The starting design was an antibody Fv, made of heavy (HC) and light (LC) variable domains, modelled against an archaeal holo-ACP synthase from the Euryarchaeota. Everything said here about structures and binding comes from computation, not measurement.

Target sequence: MALREFLGIGCDVEETGRFHLDRTKDAKFLCRFFTAAELDYCFSFEDPAPHLAARYCAKEAVEKALGAAGEEPVEYEDIEIENHSSGAPFITILAKRENLNKKYTIRVSMSHCRTTAMAIATVSILPGEDP

Starting design: VH: QVQLTESGPGLVAPSQSLSITCTVSGFSVEDSVMHWVRQPPGKGLEWLVVIRIGGGTYYNSALKSRLSISKDNSKSQVFLKMNSLQTDDTAMYYCARDHAMQYWGQGTTLTVSS VL: DIELTQSPATLSVTPGDSVSLSCRASQSVHKFLHWYQQKSHESPRLLIKYATTLESGIPSRFSGSGSGTDFTLSINSVETEDFGMYFCQQSLYSERTFGGGTKLEIK

Structure prediction before any mutation:
Amino acid sequence: MALREFLGIGCDVEETGRFHLDRTKDAKFLCRFFTAAELDYCFSFEDPAPHLAARYCAKEAVEKALGAAGEEPVEYEDIEIENHSSGAPFITILAKRENLNKKYTIRVSMSHCRTTAMAIATVSILPGEDP
Amino acid sequence: QVQLTESGPGLVAPSQSLSITCTVSGFSVEDSVMHWVRQPPGKGLEWLVVIRIGGGTYYNSALKSRLSISKDNSKSQVFLKMNSLQTDDTAMYYCARDHAMQYWGQGTTLTVSS
Amino acid sequence: DIELTQSPATLSVTPGDSVSLSCRASQSVHKFLHWYQQKSHESPRLLIKYATTLESGIPSRFSGSGSGTDFTLSINSVETEDFGMYFCQQSLYSERTFGGGTKLEIK
Repeated sequence: MALREFLGIGCDVEETGRFHLDRTKDAKFLCRFFTAAELDYCFSFEDPAPHLAARYCAKEAVEKALGAAGEEPVEYEDIEIENHSSGAPFITILAKRENLNKKYTIRVSMSHCRTTAMAIATVSILPGEDP
Repeated sequence: QVQLTESGPGLVAPSQSLSITCTVSGFSVEDSVMHWVRQPPGKGLEWLVVIRIGGGTYYNSALKSRLSISKDNSKSQVFLKMNSLQTDDTAMYYCARDHAMQYWGQGTTLTVSS
Repeated sequence: DIELTQSPATLSVTPGDSVSLSCRASQSVHKFLHWYQQKSHESPRLLIKYATTLESGIPSRFSGSGSGTDFTLSINSVETEDFGMYFCQQSLYSERTFGGGTKLEIK
């Protein structure tokens, strides 16, 4: 029986009002911080702002958790949040730093209300054999 | 498993109206972005319309006056209606799911002819 | 309206060749560009989403590159099942558009 070793944790909170943005007029700004897949998901809702804010929080939380684990910063566009069929979020590190996906288990949880979004992330390893 | 199946009238006279149904299984229409796309014989793909998760719709501007899309979440169905059919509306009609049209039905042929 | 121009219109190759197909947008679509394959008498199949992401179940010989206005679909070592039509499609703007297609045919 192997126990998980936690190497870092991070969290972030953000006002949703910052993210009342237009998909096309603000595309240059949005694409700096979000992947196209994330933008498609968020803008599929009538009010995208809480969903954008939550993902921004998730990226900040992941950066803090990776930093606590000793890693150099990862660009926001290379941190992608997706959802399992269950609706639970998960993250994938893209492009230049994709090796981090094999090195760590990175988990994220997000929540929002109308005015506030938050996220928490953990970075851990499972010594020994894969689950 | 995800499946999409289009059904429609097959042959319709000019000036009449079309109603095509996309019946889905393996996912929730309520939680999906759904599209209609057509392909005239021997030609390329023409996007027609999307209905988003919240029910918002966007239409091909050249056809907007003749198209409507709706869905019935409890029946797992998406509907395309098109009025004032002409012979150049003859095409294969596909429904497709997701932002990057990951899943497609096999299509249903509409022929508009006297 | 966003126009997508695909080139060449037809590409004749021998199995084993590596090829590149071009899609050019009339204005920036950022990474909101997708590639589809359509074989004779079949529905389109998604190959690449968001310019560079390989769809699950698609062979790794397919890859996508580009951002903004210029996009490329590459096929490393074409196989006989790869012949058919290839379409690009943008989804940045609410009114989606498809390119005119490139036909990949056996030489």

Residues are numbered sequentially along each chain, not by an antibody convention, and those without an HC or LC label belong to the target.

The light chain lay across a largely helical surface. In CDR-L1, LC H30 rested on A27 and C31, and LC F32 on R23, A36, L39 and D40. LC Y50 of CDR-L2 covered A36 and A37 and both touched and hydrogen-bonded D40. In CDR-L3, the backbones of LC S91 and LC L92 hydrogen-bonded R23, while LC Y93 leaned on T24. In CDR-H2, HC R52 bonded to the F43 backbone and HC I53 met S44, and HC H99 of CDR-H3 sat against D40. This design was the first baseline.

The first variant, HC V33->L/HC H99->W, scored far below the baseline. The valine in CDR-H1 had only grazed S44, while the histidine had lain against D40. Both replacements were larger and may have crowded the interface, but no reliable pose emerged to show this.

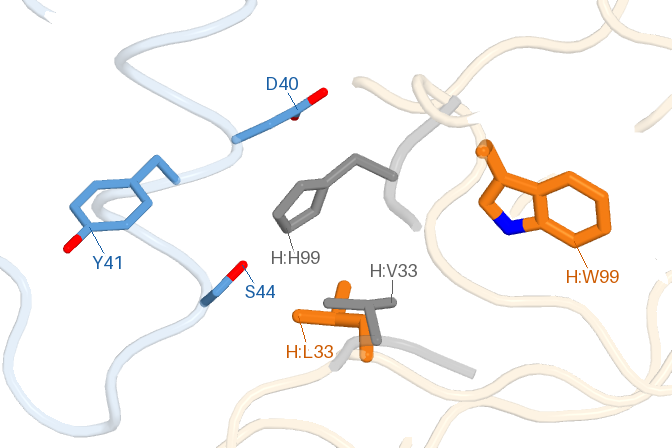
HC H99->W and HC V33->L near target D40, Y41 and S44, with old side chains gray, new ones orange and target residues blue. Throughout, dashed lines are the polar contacts of just the one model drawn; some don't hold up in repeat predictions, and the text doesn't count them.

HC H99->N/LC S91->W/LC L92->D was predicted to diminish binding greatly, leaving the placement of the Fv uncertain. It removed the ring beside D40 and altered both residues whose backbones held R23. Backbone bonds can survive substitution, but a bulky indole or a new charge might have displaced the loop.

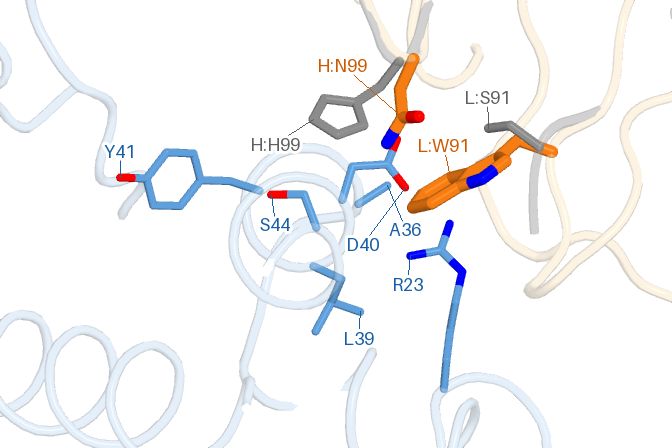
LC S91->W and HC H99->N, overlaid on the baseline pose, with target R23, A36, L39, D40, Y41 and S44.

The calculation strongly disfavored LC F32->H/LC S91->Q and found no dependable binding mode. A smaller, polar imidazole was plausibly a poor substitute for the phenyl ring on A36 and L39, although the longer glutamine near R23 could also have been responsible.

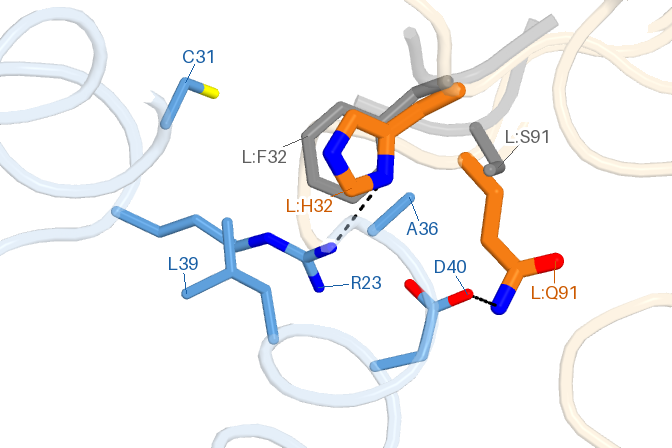
LC F32->H and LC S91->Q with target R23, C31, A36, L39 and D40.

With HC R52->F/LC H30->F, the modelled interface improved. HC F52 exchanged the arginine's bond to the F43 backbone for packing against S44. LC F30 kept A27 and C31 and also reached K28, whose aliphatic stem can suit a nonpolar ring. Meanwhile LC S91 gained a hydrogen bond to D40. The separate contributions were unresolved, and both mutations entered the baseline.

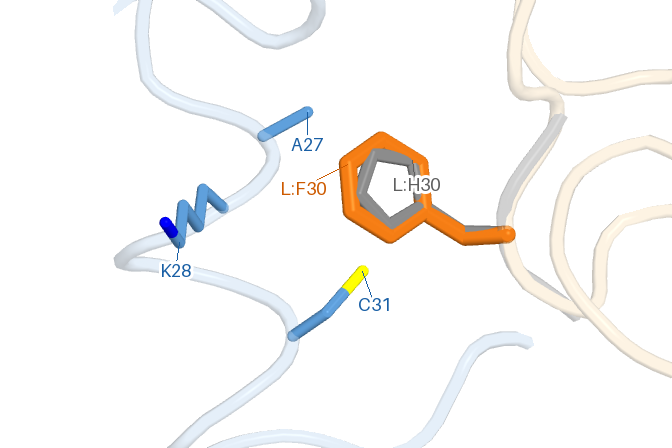
LC H30->F beside target A27, K28 and C31.

HC G56->R/HC A100->S left predicted binding about the same. Neither original residue had touched the target consistently, and the serine did not either. The arginine formed hydrogen bonds to the backbones of F43 and F45, but the bond from LC S91 to D40 disappeared, perhaps cancelling the gain. The baseline was retained.

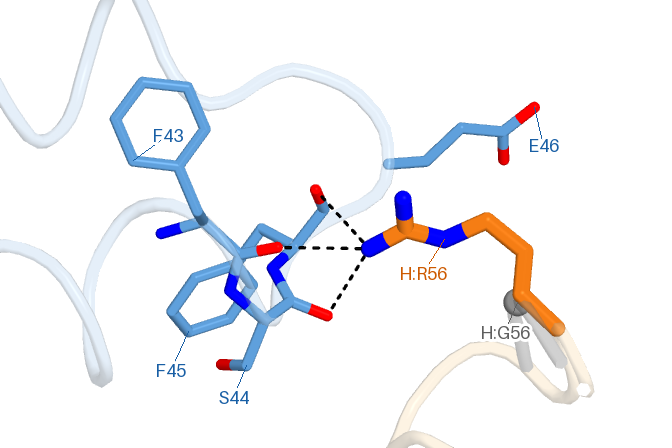
HC G56->R beside target F43, S44, F45 and E46.

The modelled interface deteriorated sharply with HC F52->Y/HC G54->T/LC K31->L. The tyrosine still met S44, and the leucine, like the lysine, only brushed A36. HC T54 packed against F45 and E46, where glycine had made glancing contact with S44 and E46. However, LC F32 lost R23 and LC S91 lost its bond to D40, suggesting that added contact at the edge came at the expense of the center.

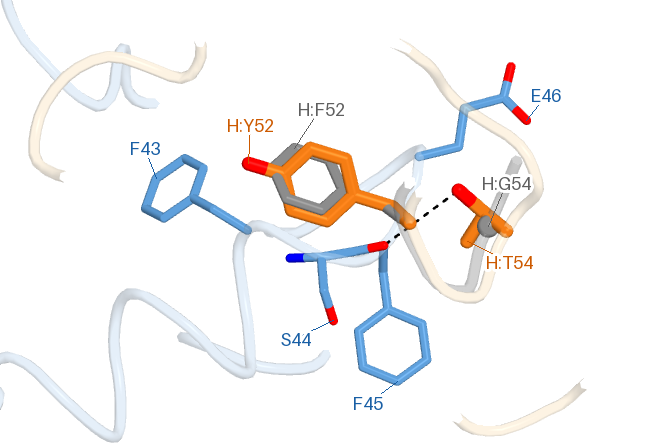
HC G54->T and HC F52->Y with target F43, S44, F45 and E46.

LC K31->Y/LC Y50->T/LC L92->V fell far below the baseline in the calculation and could not be placed reliably. The lysine had contributed little contact, but threonine was probably too short to cover A36 and A37 and reach D40 as tyrosine had. The β-branched valine may also have disturbed the backbone that held R23.

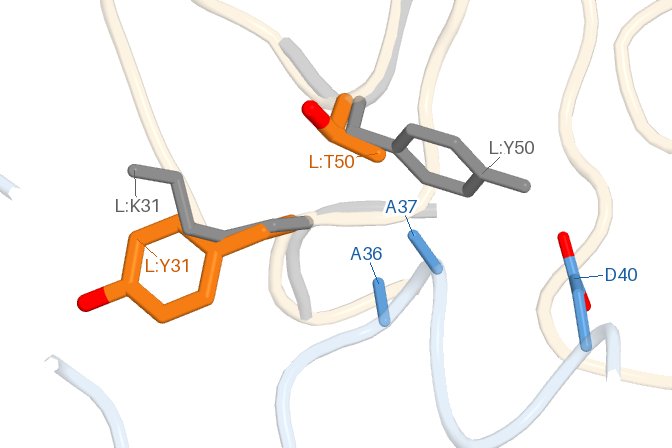
LC Y50->T and LC K31->Y, overlaid on the baseline pose, with target A36, A37 and D40.

A large loss of binding was predicted for LC F30->I/LC F32->V, with no clear pose. The mutations kept both positions hydrophobic while removing the rings that had covered A27, K28 and C31 and the neighboring patch around L39. Hydrophobicity alone apparently did not replace their reach and flat shape.

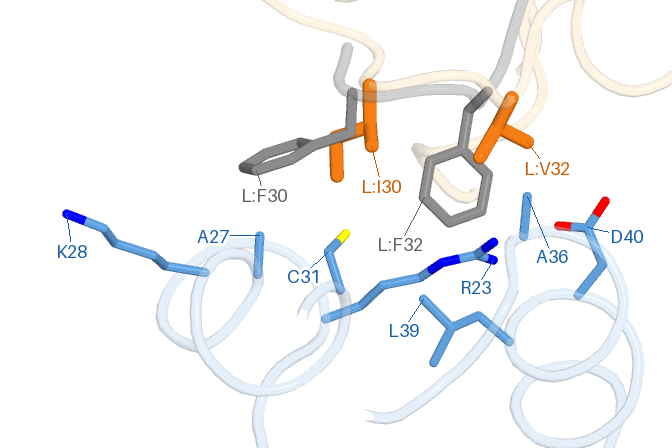
LC F32->V and LC F30->I with target R23, A27, K28, C31, A36, L39 and D40.

HC H99->K/LC Y50->M was heavily disfavored by the calculation, which gave no trustworthy complex. In the baseline, both residues had packed against D40 and hydrogen-bonded it, the histidine to its backbone. Lysine offered a complementary charge, but this seemingly could not make up for losing the rings and the tyrosine hydroxyl.

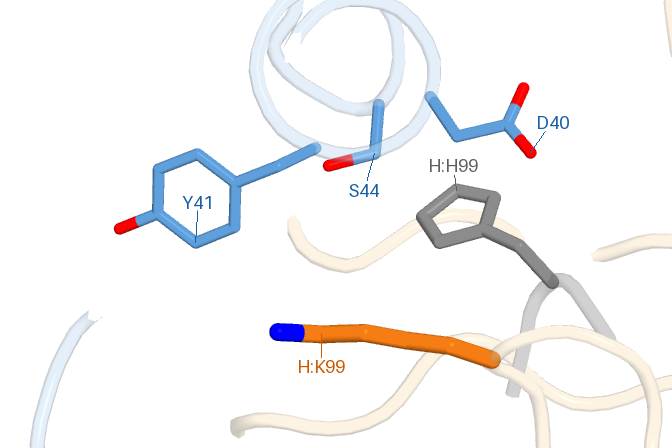
HC H99->K, overlaid on the baseline pose, with target D40, Y41 and S44.

HC H99->F/LC F30->Y/LC S91->N was predicted to boost binding. HC F99 gave up the histidine's hydrogen bond but extended its packing from D40 to Y41 and S44. LC Y30 kept the phenylalanine's contacts, and LC N91 preserved the bonds to R23 and D40. Broader packing at HC position 99 was a plausible cause, though the earlier tryptophan variant suggested a limit on size. All three mutations were carried forward.

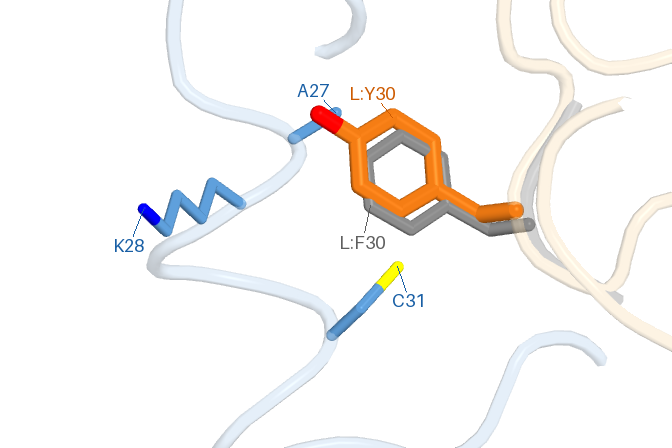
LC F30->Y beside target A27, K28 and C31.

LC Y30->F/LC Y50->S scored far below this new baseline, and its orientation was unresolved. Phenylalanine had previously covered A27, K28 and C31 just as tyrosine did, so suspicion fell on the serine, which kept a hydroxyl but lacked the ring that had spanned A36, A37 and D40.

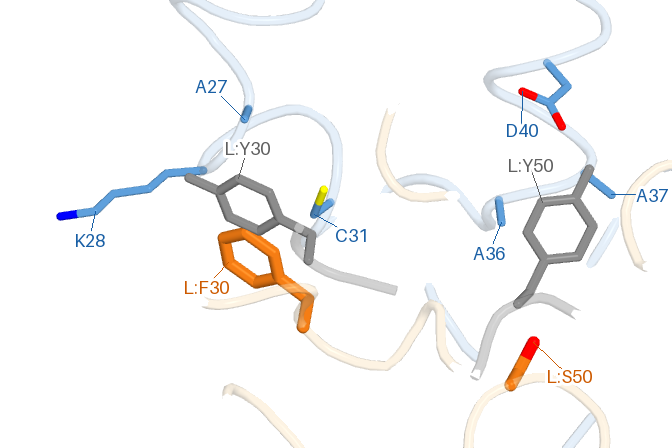
LC Y30->F and LC Y50->S with target A27, K28, C31, A36, A37 and D40.

For LC F32->Y/LC N91->S/LC L92->Y, the modelled interface deteriorated severely, leaving no credible pose. Serine had already been accommodated at LC position 91. More likely, the added hydroxyl fitted poorly where LC F32 met A36 and L39, or a tyrosine could not replace LC L92, which in this baseline touched T24 as well as bonding to R23.

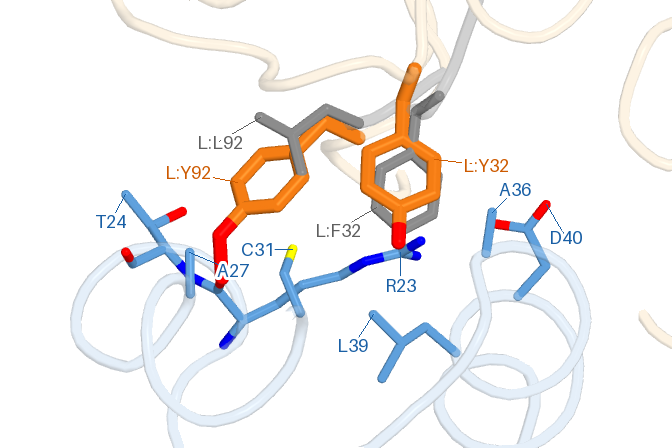
LC F32->Y and LC L92->Y with target R23, T24, A27, C31, A36, L39 and D40.

The calculation disfavored HC G54->F/LC N91->V. The phenylalanine spread over S44, F45 and E46, where glycine had only skimmed S44. Valine kept the backbone bond to R23 but had no polar side chain to bond with D40. LC F32 also lost D40, and LC R96 came close to the like-charged R23. As with threonine at HC position 54, extra peripheral packing coincided with a poorer center.

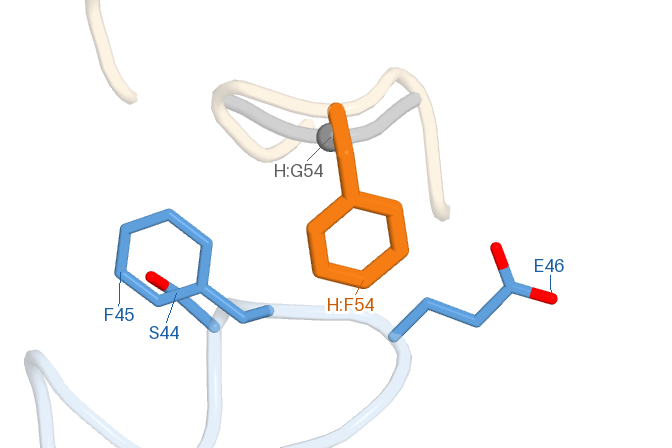
HC G54->F beside target S44, F45 and E46.

LC Y30->F/LC N91->L/LC L92->I was predicted to diminish binding steeply, and no convincing arrangement was found. Restoring the phenylalanine was conservative, but leucine could not supply the asparagine's hydrogen bond to D40, and the β-branched isoleucine may have shifted the loop beside R23 and T24.

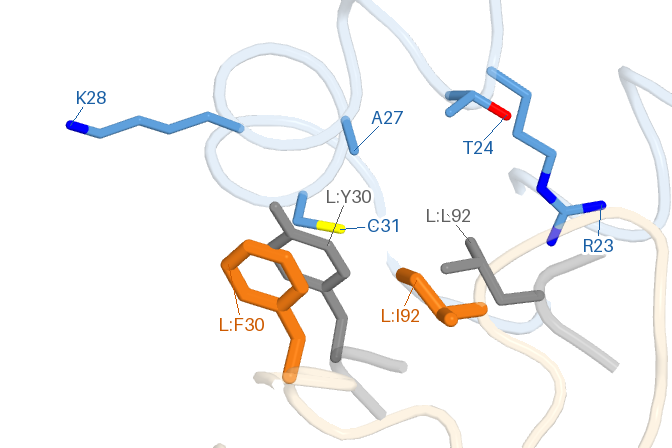
LC Y30->F and LC L92->I with target R23, T24, A27, K28 and C31.

HC I53->L/LC Y30->F/LC Y93->F scored level with the baseline. Leucine, like isoleucine in this baseline, scarcely reached S44. The phenylalanines preserved the tyrosines' packing, LC F30 on A27, K28 and C31 and LC F93 on T24, implying that neither hydroxyl mattered much. The mutations were not kept.

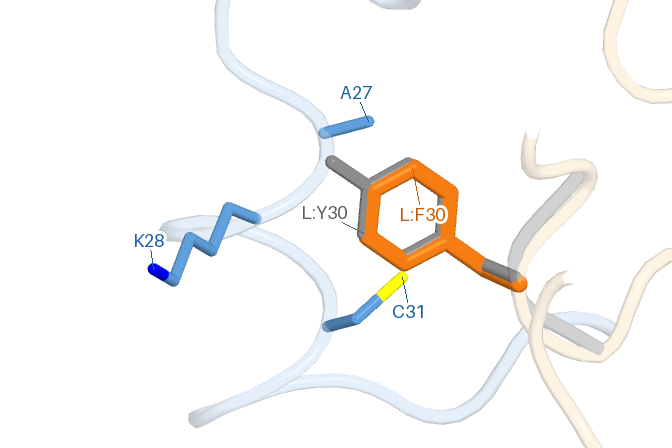
LC Y30->F beside target A27, K28 and C31.

Predicted binding dropped drastically with LC Y30->N/LC F32->D, and the Fv had no well-defined position. Small polar groups replaced both CDR-L1 rings, presumably forfeiting their packing around C31 and L39. The aspartate might have attracted R23, but it would also have put negative charge near D40.

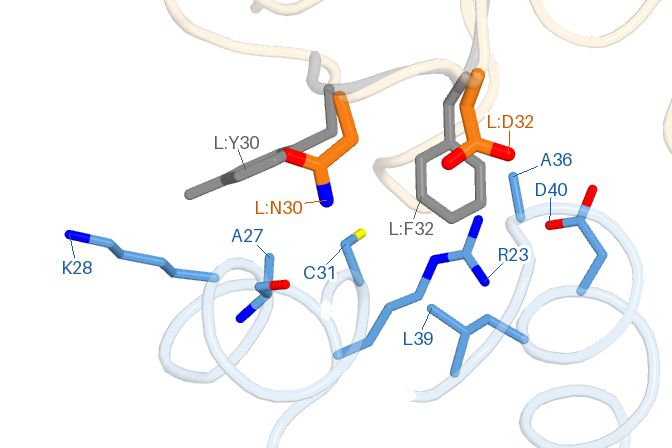
LC F32->D and LC Y30->N, overlaid on the baseline pose, with target R23, A27, K28, C31, A36, L39 and D40.

HC I53->L/HC G56->R was favored by the calculation and became the baseline. The leucine again only grazed S44. The arginine, replacing a glycine with no lasting contact, hydrogen-bonded the backbones of F43, S44 and F45, where a helix gives way to a loop and carbonyls can accept bonds from a guanidinium group. Unlike in the earlier HC R56 variant, the bond from LC position 91 to D40 survived. The arginine was the likelier contributor, though it was never tested alone.

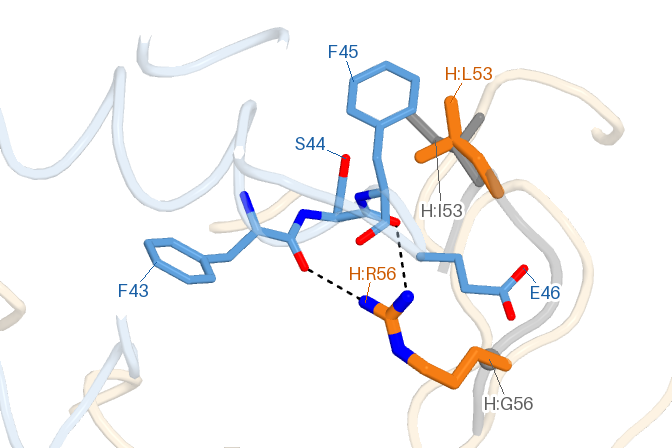
HC G56->R and HC I53->L with target F43, S44, F45 and E46.

This variant was the best overall, with a confidently modelled interface and predicted binding far above that of the start. It carried HC R52->F/HC I53->L/HC G56->R/HC H99->F/LC H30->Y/LC S91->N.

Final design: VH: QVQLTESGPGLVAPSQSLSITCTVSGFSVEDSVMHWVRQPPGKGLEWLVVIFLGGRTYYNSALKSRLSISKDNSKSQVFLKMNSLQTDDTAMYYCARDFAMQYWGQGTTLTVSS VL: DIELTQSPATLSVTPGDSVSLSCRASQSVYKFLHWYQQKSHESPRLLIKYATTLESGIPSRFSGSGSGTDFTLSINSVETEDFGMYFCQQNLYSERTFGGGTKLEIK

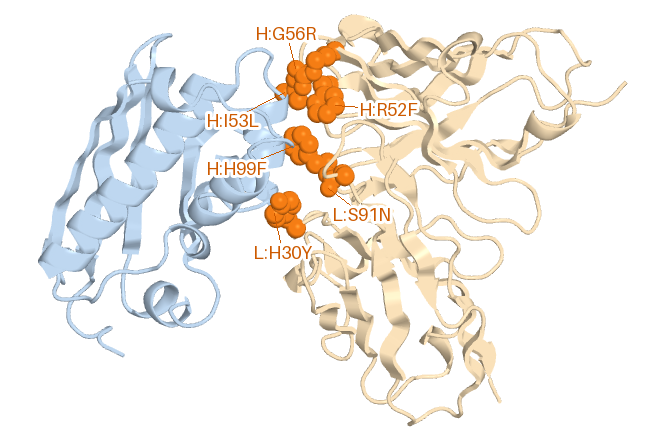
The whole final complex, with the target pale blue, the binder pale orange and side chains that differ from the start shown as orange spheres.

On this target, the predictions favored aromatic packing around a hydrogen-bonded D40. LC F32 and LC Y50 covered the central helix, and every variant replacing either lost its pose, though always alongside other mutations. Phenylalanine or tyrosine suited LC position 30 over A27, K28 and C31, and LC position 93 over T24. Phenylalanines at HC positions 52 and 99 covered S44, with the latter also reaching D40 and Y41. The preferred polar contacts came from a small donor, asparagine or serine, at LC position 91 for D40, the backbones of LC residues 91 and 92 for R23, and HC R56 for the backbone from F43 to F45. The calculations argued against replacing the light-chain rings with small or aliphatic side chains, placing bulky or nonpolar groups at LC position 91, substituting LC L92, putting tryptophan, asparagine or lysine at HC position 99, and enlarging HC G54 at the cost of contacts with D40.